# Study Guide: Reading Binder Swaps on an AraC Family Protein

The target is an AraC family ligand binding domain-containing protein from Alphaproteobacteria.

Target sequence: MSAIRRVRSSERVFSQIGGPPGTITVSRDVSTKESQSFGVSVGLFENCDMEWTVLYDEYMYILEGTLSLETREGTFDLEPGDGIWLPDGTWMVYRAEFARAVIVVEPVNWREIHGYE

Starting binder, a 94-residue minibinder and the first baseline: NEFEEFLELIEEIIEELDGSEGAGDPAYRKLRKNLEALAEFYMQQYERVMEKMAKNPDDPKKQERLEKRLERVLHQLKNSFRRIMEQAAQRMAQ

Predicted structure:
């Protein structure tokens, strides 16, 4: 039997995963504690300019602010309500003055696979 | 090792900024703040990996994964450093 778990916005605790310059912080709503497939986080992007190549498949959905993703296929400016699919291995640069986004990744245990825990 | 050497370089740059004629300049203060945050964040990442390696000395698969993490973290550190320095150069040119 699966256990349903609500995550209240006020209960989130954010941990830094990137920056400087600026910061990228995340709070994981669905982790290896709940899922064997995908993970879900809320991300805060603040004055950031960070290069990253994803080690997982990623979908991002913008809740607030504007997030710019430079990629080898072009630069995508994402506004609230926009979503983007970023397959495993995609190189990008995250840029934002401020953005809040839902981040979905697969596999949820990518950190264990790649030595990030 | 290369990670520790790069962090030492960052600390040396911070010391030079503190002793420079421009120490009160907003662009220098921003650069210094970014470099301090960079060193602090990546020192934490480095220390966390080293702790995990010491706790798992007899697990060669885990040692290999942690070594690959160190390589990726070093790459991130260098890239972030480059971006910080590029932004600082642009500010000082204005």
């Amino acid at each position: 039997m699966s256990a349903i778990r609500r995550v209240r916005s006020s209960e989130r605790v954010f941990s830094q995963i990137g920056g400087p310059p600026g910061t990228i912080t995340v709070s994981r709503d669905v982790s290896t504690k709940e899922s064997q497939s995908f993970g879900v986080s809320v991300g805060l992007f603040e004055n950031c300019d960070m290069e990253w190549t994803v080690l997982y498949d990623e979908y991002m959905y913008i809740l607030e602010g504007t997030l710019s993703l430079e990629t080898r296929e072009g630069t995508f400016d994402l506004e609230p309500g926009d979503g983007i699919w970023l397959p495993d291995g995609t190189w990008m640069v995250y840029r934002a003055e401020f953005a809040r986004a839902v981040i979905v990744v697969e596999p949820v245990n990518w950190r264990e696979i790649h030595g990030y825990e | 090792n290369e990670f520790e050497e790069f962090l030492e370089l960052i600390e040396e740059i911070i010391e030079e900024l503190d002793g420079s004629e421009g120490a009160g300049d907003p662009a220098y203060r921003k650069l210094r703040k970014n470099l301090e945050a960079l060193a602090e964040f990546y020192m934490q990442q480095y220390e966390r990996v080293m702790e995990k390696m010491a706790k798992n000395p007899d697990d060669p698969k885990k040692q290999e994964r942690l070594e690959k993490r160190l390589e990726r973290v070093l790459h991130q550190l260098k890239n972030s450093f480059r971006r910080i320095m590029e932004q600082a150069a642009q500010r000082m040119a204005q």

Every structure and every outcome below comes from computation, not from the bench, so read each statement about binding as a prediction.

## R65K

R65 is on the binder's helix 3, where it only grazes the target's E112, I113, H114 and G115. The swap trades arginine for lysine, keeping the positive charge on a slimmer side chain. Relative to the baseline, would R65K be expected to raise or lower binding to the target?

Raise it, most likely; R65K becomes the baseline. K65 now hydrogen-bonds to the backbone of the target's I113 and rests against that residue, while the binder's R69 loses its packing on G115. The slimmer side chain probably fits this spot better.

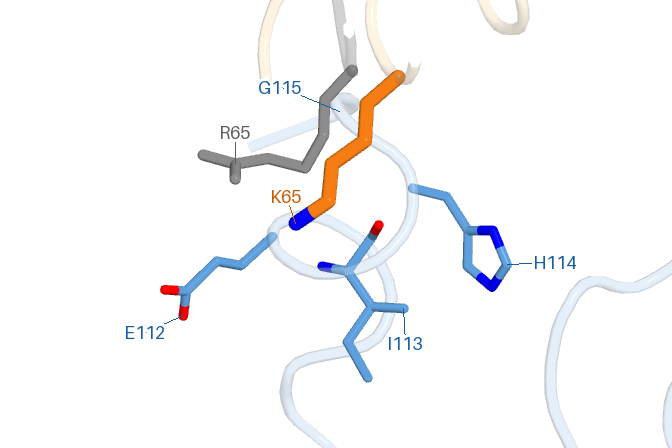
R65K in close-up, with the old side chain gray, the new one orange and the target's E112, I113, H114 and G115 blue. In every panel, a dashed line is a polar contact in that particular model; the description keeps to bonds found in a majority of the models.

## R69Y

R69, also on helix 3, hydrogen-bonds to the backbone of the target's G115 and packs on Y116. The swap puts a tyrosine there. Does R69Y tend to improve or spoil predicted binding?

It tends to spoil it, so the baseline stays. Y69 still packs on Y116, but the hydrogen bond to G115 is gone, and so is the salt bridge between the binder's K52 and the target's E117. A bulky ring in place of a flexible, charged chain is a likely cause.

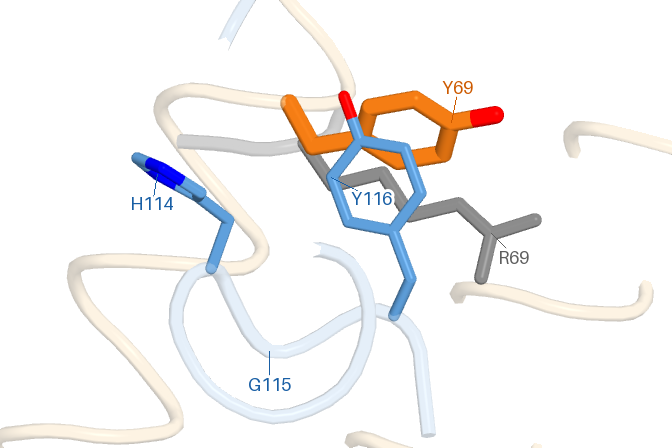
R69Y beside the target's H114, G115 and Y116.

## F41L

F41 is on helix 2, its ring packed against the target's Q16, I17 and G18. Leucine is greasy too, but smaller and not aromatic. Classify the predicted effect of F41L on binding as increased, decreased, or unchanged.

Decreased, and by a large margin; the baseline is kept. L41 loses all three contacts and just brushes G19. Elsewhere, N34 and R69 pick up packing on P20 and G115, while K52 loses its salt bridge with E117 and S80 its hydrogen bond to the backbone of P20. Leucine is probably too small to fill the space the ring occupied.

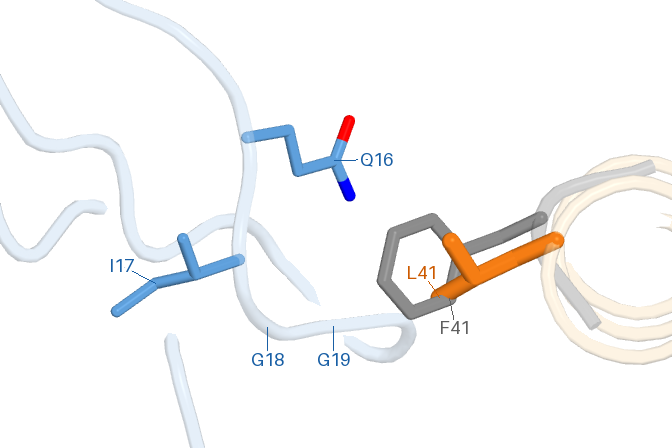
F41L near the target's Q16, I17, G18 and G19.

## A37F

A37, on helix 2, sets its small methyl group against the target's P20. The swap replaces it with a full aromatic ring. Relative to the baseline, would A37F be expected to raise or lower binding?

Lower it, most likely, and by a lot; the baseline is unchanged. F37 touches both Q16 and P20, so the loss comes despite an added contact. The likeliest reading is crowding: the ring needs room that this close-packed spot lacks.

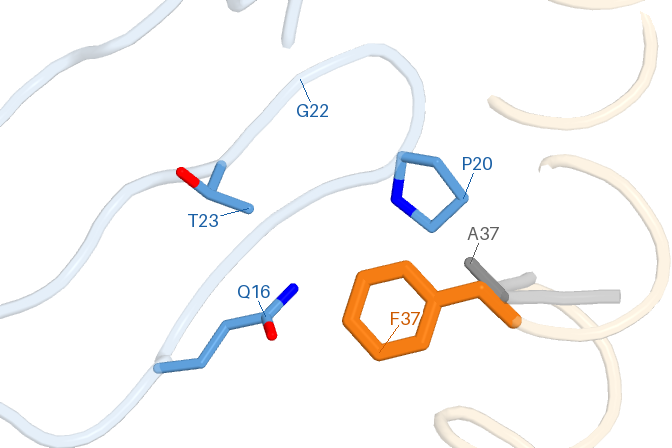
A37F with the target's Q16, P20, G22 and T23.

## L38N

L38 is next along helix 2, and it too packs on the target's P20. Asparagine is smaller than leucine, and polar. Does the L38N swap tend to improve or spoil predicted binding?

It tends to spoil it, and the candidate is dropped. N38 still packs on P20. Y42 gains a hydrogen bond to the backbone of G19 and R72 packs on Y116, but K52 loses its salt bridge with E117. A polar group is probably a poorer partner for a greasy proline than leucine is.

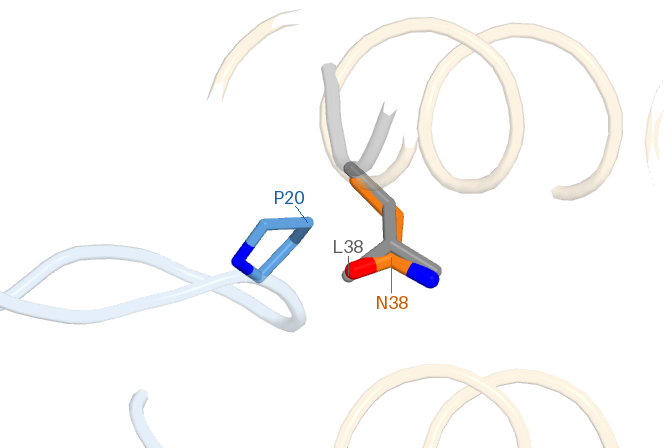
L38N against the target's P20.

## N79S

N79 faces the target's E51 from helix 3 and hydrogen-bonds to it. Serine can also hydrogen-bond, but is smaller. Classify the predicted effect of N79S on binding as increased, decreased, or unchanged.

Increased, by a large margin, and N79S joins the baseline. S79 keeps the hydrogen bond to E51 and now packs on it as well. K52 exchanges its salt bridge with E117 for a hydrogen bond to that residue's backbone. A small polar residue may simply sit closer here, though these modest changes don't fully explain so large a gain.

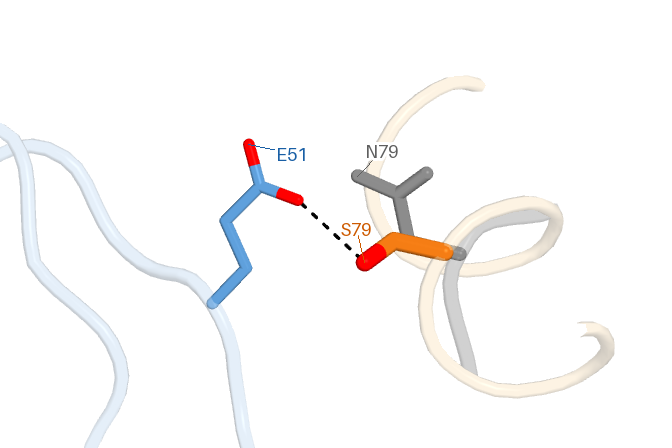
N79S and the target's E51.

## F41M/R69W/R82Y

Three swaps come together. F41 packs on the target's Q16, I17 and G18; R69 hydrogen-bonds to the backbone of G115 and packs on Y116; R82, on helix 3, only grazes E51. Relative to the baseline, would the trio be expected to raise or lower binding?

Lower it, most likely; the baseline stands. M41 keeps only G18, W69 packs on L55 and Y116, and Y82 has no steady contact. K65 also loses its packing on I113, while N34 gains contact with P20, and K52 and K62 hydrogen-bond to the backbones of Y116 and G115. No single swap can be blamed, though losing the ring at 41 fits the result for F41L.

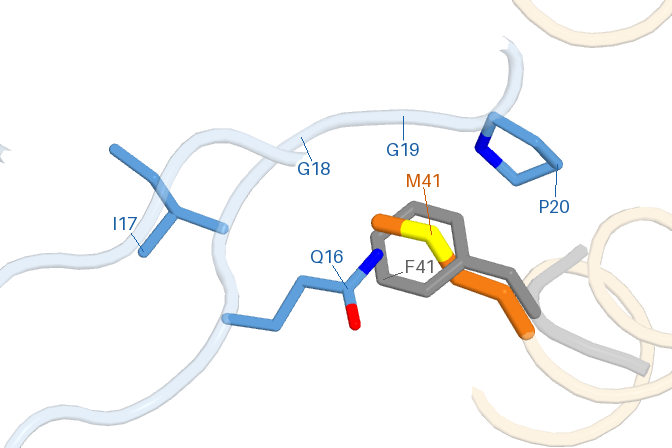
F41M, one of the three swaps, with the target's Q16, I17, G18, G19 and P20.

## N34Q

N34, on helix 2, lightly touches the target's P20 and P21. Glutamine has the same polar group on a longer chain. Does N34Q tend to improve or spoil predicted binding?

It seems to do neither, and the baseline is kept. Q34 touches the same two prolines just as lightly, while R83 gains packing on P21. Similar chemistry at the interface's fringe probably has little to change.

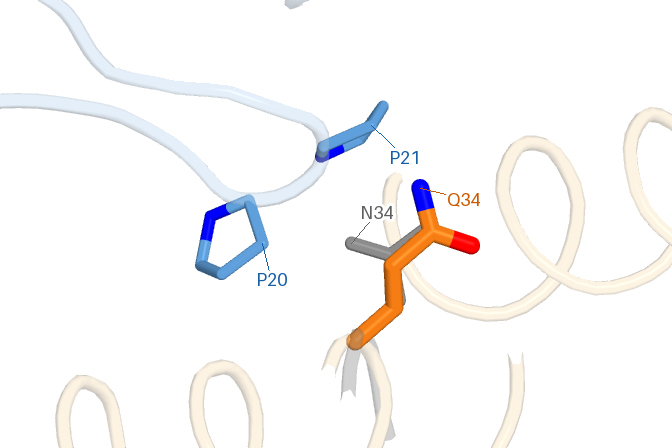
N34Q near the target's P20 and P21.

## E16R

E16 is on helix 1 and has no steady contact with the target. The swap reverses its charge. Classify the predicted effect of E16R on binding as increased, decreased, or unchanged.

Unchanged, so the baseline remains. R16 makes no steady contact either. Even a full charge reversal seems to matter little this far from the target.

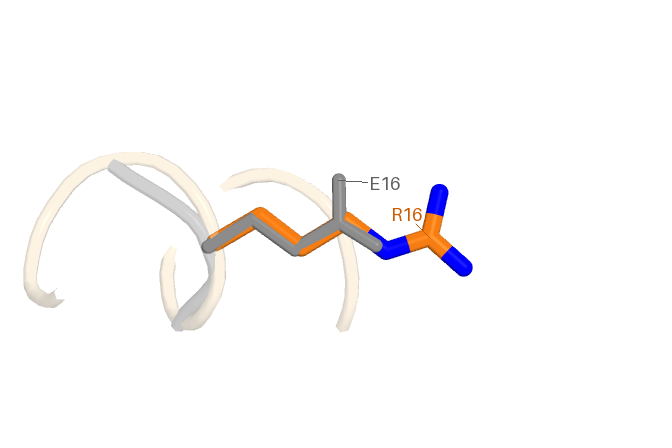
E16R, with no target residue close enough to be drawn.

## L66Q

L66, on helix 3, lightly touches the target's G115. The swap exchanges a greasy side chain for a polar one of similar length. Relative to the baseline, would L66Q be expected to raise or lower binding?

Neither; binding would likely stay as it is, and so does the baseline. Q66 hydrogen-bonds to the backbone of G115. That new bond may roughly offset the greasy surface given up.

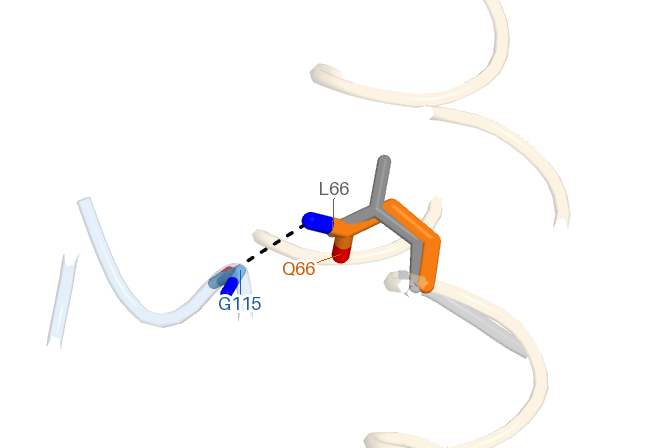
L66Q and the target's G115.

## Y42R/K62R/R72K

Y42, on helix 2, grazes the target's G19. On helix 3, K62 forms a salt bridge with E117 and R72 packs on L55. Two of the swaps keep a positive charge, while Y42R adds one. Does this trio tend to improve or spoil predicted binding?

It tends to spoil it badly, and the baseline holds. R42 grazes G19 and M50, R62 hydrogen-bonds to the backbone of E117, and K72 packs on L55 and Y116. A37 loses its packing on P20. The contacts don't account for so large a drop, and nothing here separates the three swaps.

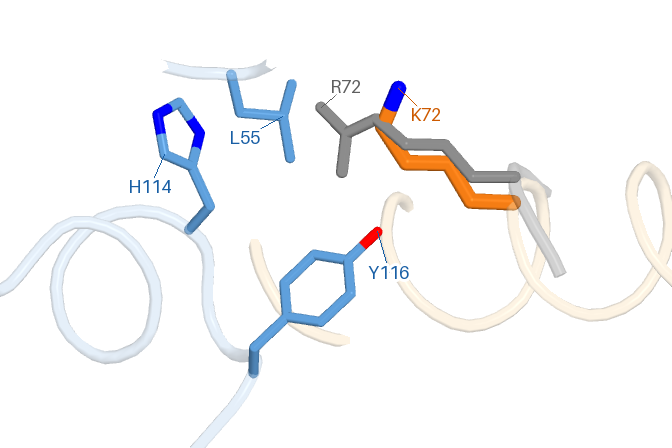
R72K, one of the three swaps, with the target's L55, H114 and Y116.

## K52L/K65A/Q76L

K52, on helix 2, packs on the target's E117 and hydrogen-bonds to its backbone. K65 does the same with I113, and Q76, on helix 3, packs on W52. All three become greasy residues. Classify the predicted effect of the trio on binding as increased, decreased, or unchanged.

Increased, and the trio becomes part of the baseline. L52 still packs on E117, A65 packs on H114, and L76 covers both E51 and W52. K62 now hydrogen-bonds to the backbones of E112 and E117, and R72 to that of H114. More greasy contact may help, but the credit can't yet be divided.

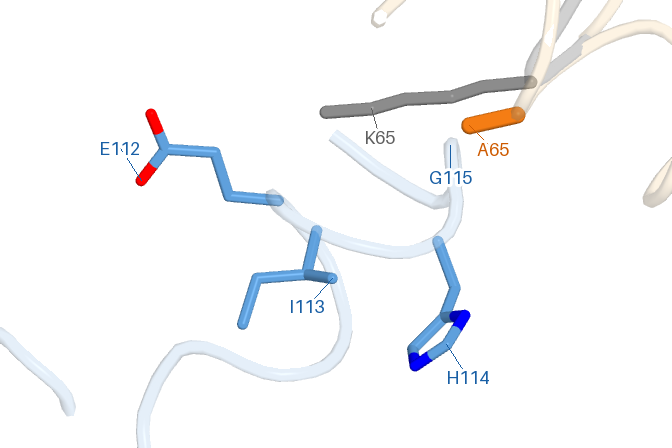
K65A, one of the three swaps, with the target's E112, I113, H114 and G115.

## I84V

I84, on helix 3, packs on the target's P20 and P21. Valine is the same kind of side chain, one carbon shorter. Relative to the baseline, would I84V be expected to raise or lower binding?

Neither; it would likely leave binding unchanged, and the baseline stays. V84 packs on both prolines, although Q87 loses its hydrogen bond to D49. Valine is probably greasy and bulky enough to do isoleucine's job.

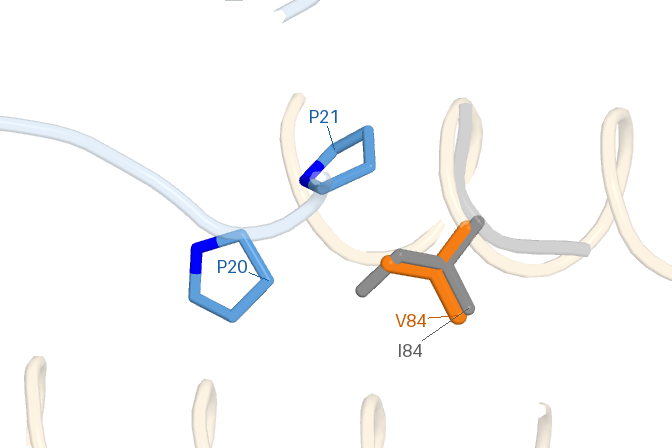
I84V against the target's P20 and P21.

## L76Q

L76 packs on the target's E51 and W52. This swap restores the earlier glutamine while leaving L52 and A65 in place. Does L76Q tend to improve or spoil predicted binding?

It seems to do neither, so the baseline keeps its leucine. Q76 packs on W52 and hydrogen-bonds to the backbone of E51. Both side chains apparently suit this spot, so L76 alone probably doesn't explain the gain from K52L/K65A/Q76L.

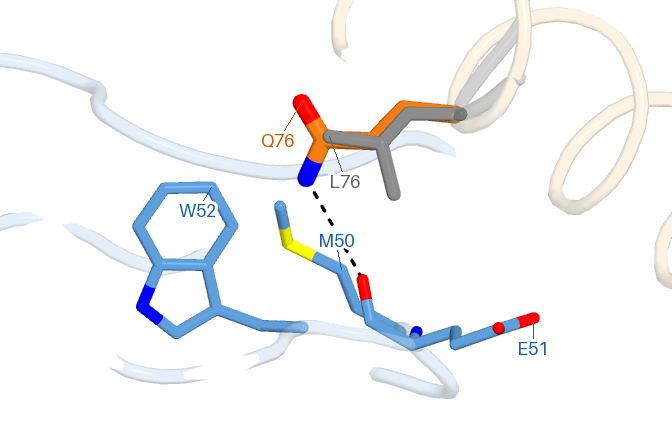
L76Q with the target's M50, E51 and W52.

## N34Q, on the current baseline

The same swap returns in a changed setting. N34 still lightly touches the target's P20 and P21. Classify the predicted effect of N34Q on binding as increased, decreased, or unchanged.

Unchanged, and the baseline stays put. Q34 touches the same prolines, just as lightly. The position again looks too peripheral for one extra carbon to matter.

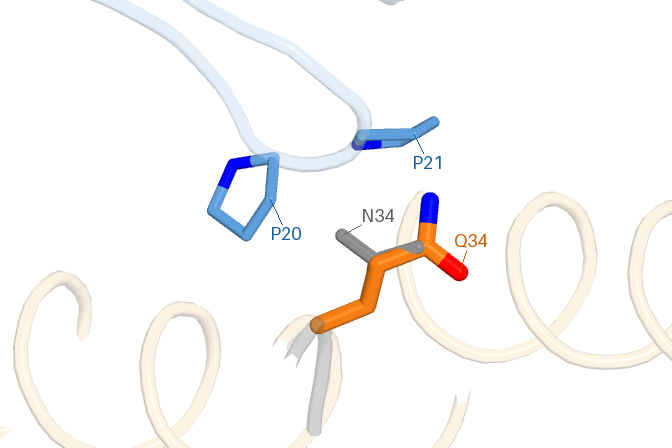
N34Q on the current baseline, with the target's P20 and P21.

## E47D

E47, on helix 2, has no steady contact with the target. Aspartate keeps the negative charge on a shorter chain. Relative to the baseline, would E47D be expected to raise or lower binding?

Neither; binding would likely hold steady, and the baseline is kept. D47 makes no steady contact either, so a small change of length probably goes unnoticed by the target.

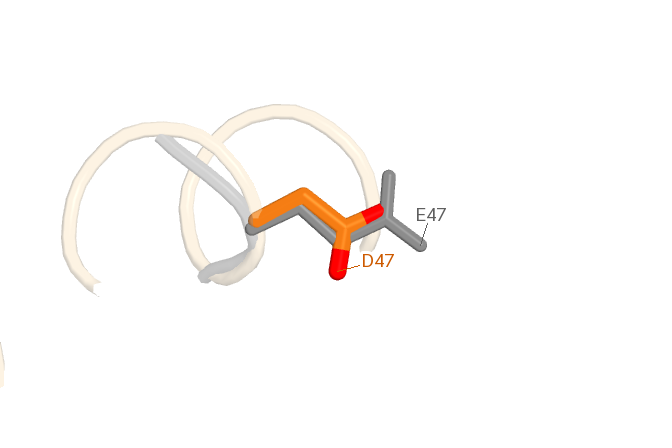
E47D, with no target residue close enough to be drawn.

## R83D

R83, on helix 3, forms salt bridges with the target's D49 and E51 and packs on P21, D49 and V93, despite the like charge of R95 nearby. The swap turns positive into negative. Does R83D tend to improve or spoil predicted binding?

It tends to spoil it severely, and the baseline remains. The model no longer settles on a trustworthy placement of the binder, so no new contacts can be read. The likely reason is charge: D83 would give up both salt bridges and face two acids with an acid.

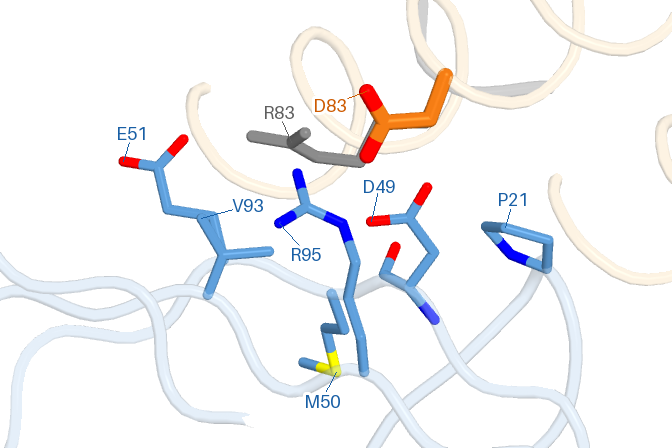
R83D laid onto the earlier design's pose, with the target's P21, D49, M50, E51, V93 and R95.

## L66Y

L66 now packs on the target's G115. Tyrosine is larger and aromatic, with a polar tip. Classify the predicted effect of L66Y on binding as increased, decreased, or unchanged.

Unchanged, so the baseline keeps L66. Y66 packs on G115 too, while K62 loses its hydrogen bonds to the backbones of E112 and E117. The spot seems roomy enough for a ring, and those two bonds may add little.

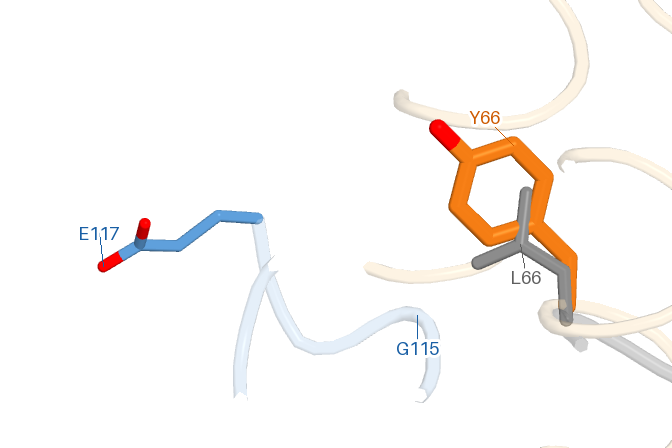
L66Y near the target's G115 and E117.

## L66H/R69A/L76Q

L66 packs on the target's G115, R69 hydrogen-bonds to that residue's backbone and packs on Y116, and L76 packs on E51 and W52. Relative to the baseline, would changing all three be expected to raise or lower binding?

Neither; it would likely leave binding unchanged, and the baseline stays. H66 packs on G115 and hydrogen-bonds to its backbone, A69 packs on G115 and Y116, and Q76 packs on W52 and hydrogen-bonds to the backbone of E51. R72 gains Y116, but K62 loses its two backbone bonds and A65 its packing on H114. The new bond from H66 may make up for the one lost with R69.

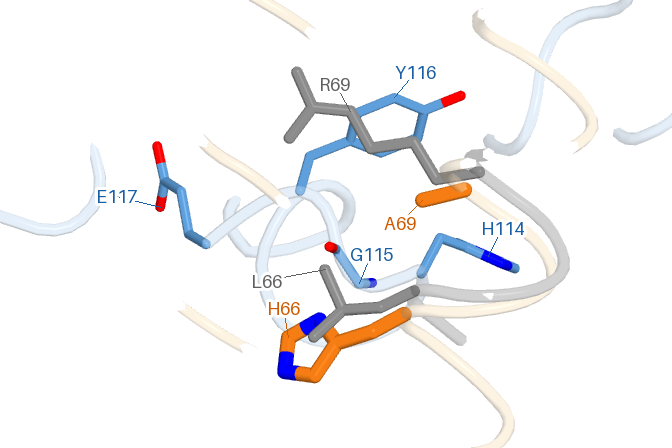
R69A and L66H, two of the three swaps, with the target's H114, G115, Y116 and E117.

## The best design

The best design is the baseline set by K52L/K65A/Q76L. It differs from the start by K52L, R65A, Q76L and N79S, and is predicted to bind far better.

Final sequence: NEFEEFLELIEEIIEELDGSEGAGDPAYRKLRKNLEALAEFYMQQYERVMELMAKNPDDPKKQEALEKRLERVLHLLKSSFRRIMEQAAQRMAQ

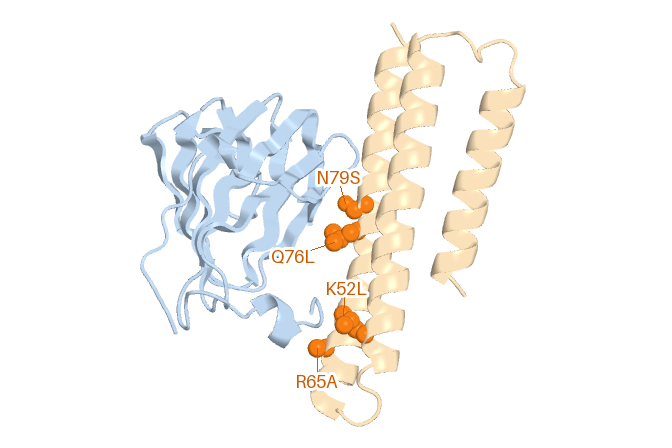
The whole final complex, target pale blue and binder pale orange, with the side chains that differ from the start as orange spheres.

## What this target wants from a binder

The predictions favor a greasy helix 2 against the target's glycine- and proline-rich loop. Position 41 wants the phenylalanine ring: leucine alone costs a great deal, and methionine appears in a losing trio. Position 37 should stay small, and 38 greasy. On helix 3, position 84 accepts isoleucine or valine against the same prolines.

Facing the target's acidic D49 and E51, position 83 needs a positive charge; avoid an acid there. Position 79 favors a small polar residue, with serine well ahead of asparagine.

Near the target's C-terminal end, a bulky ring at 69 is best avoided. Alanine is tolerated there, though tested only alongside other swaps. At 65, lysine beats arginine, and alanine belongs to a winning trio, as does leucine at 52; their separate shares remain unknown. Position 66 takes leucine, glutamine or tyrosine equally well, and 76 takes leucine or glutamine.

Positions 16, 34 and 47 offer little leverage. Changing 42, 62 and 72 together is predicted to be costly, but which swap does the harm is unresolved.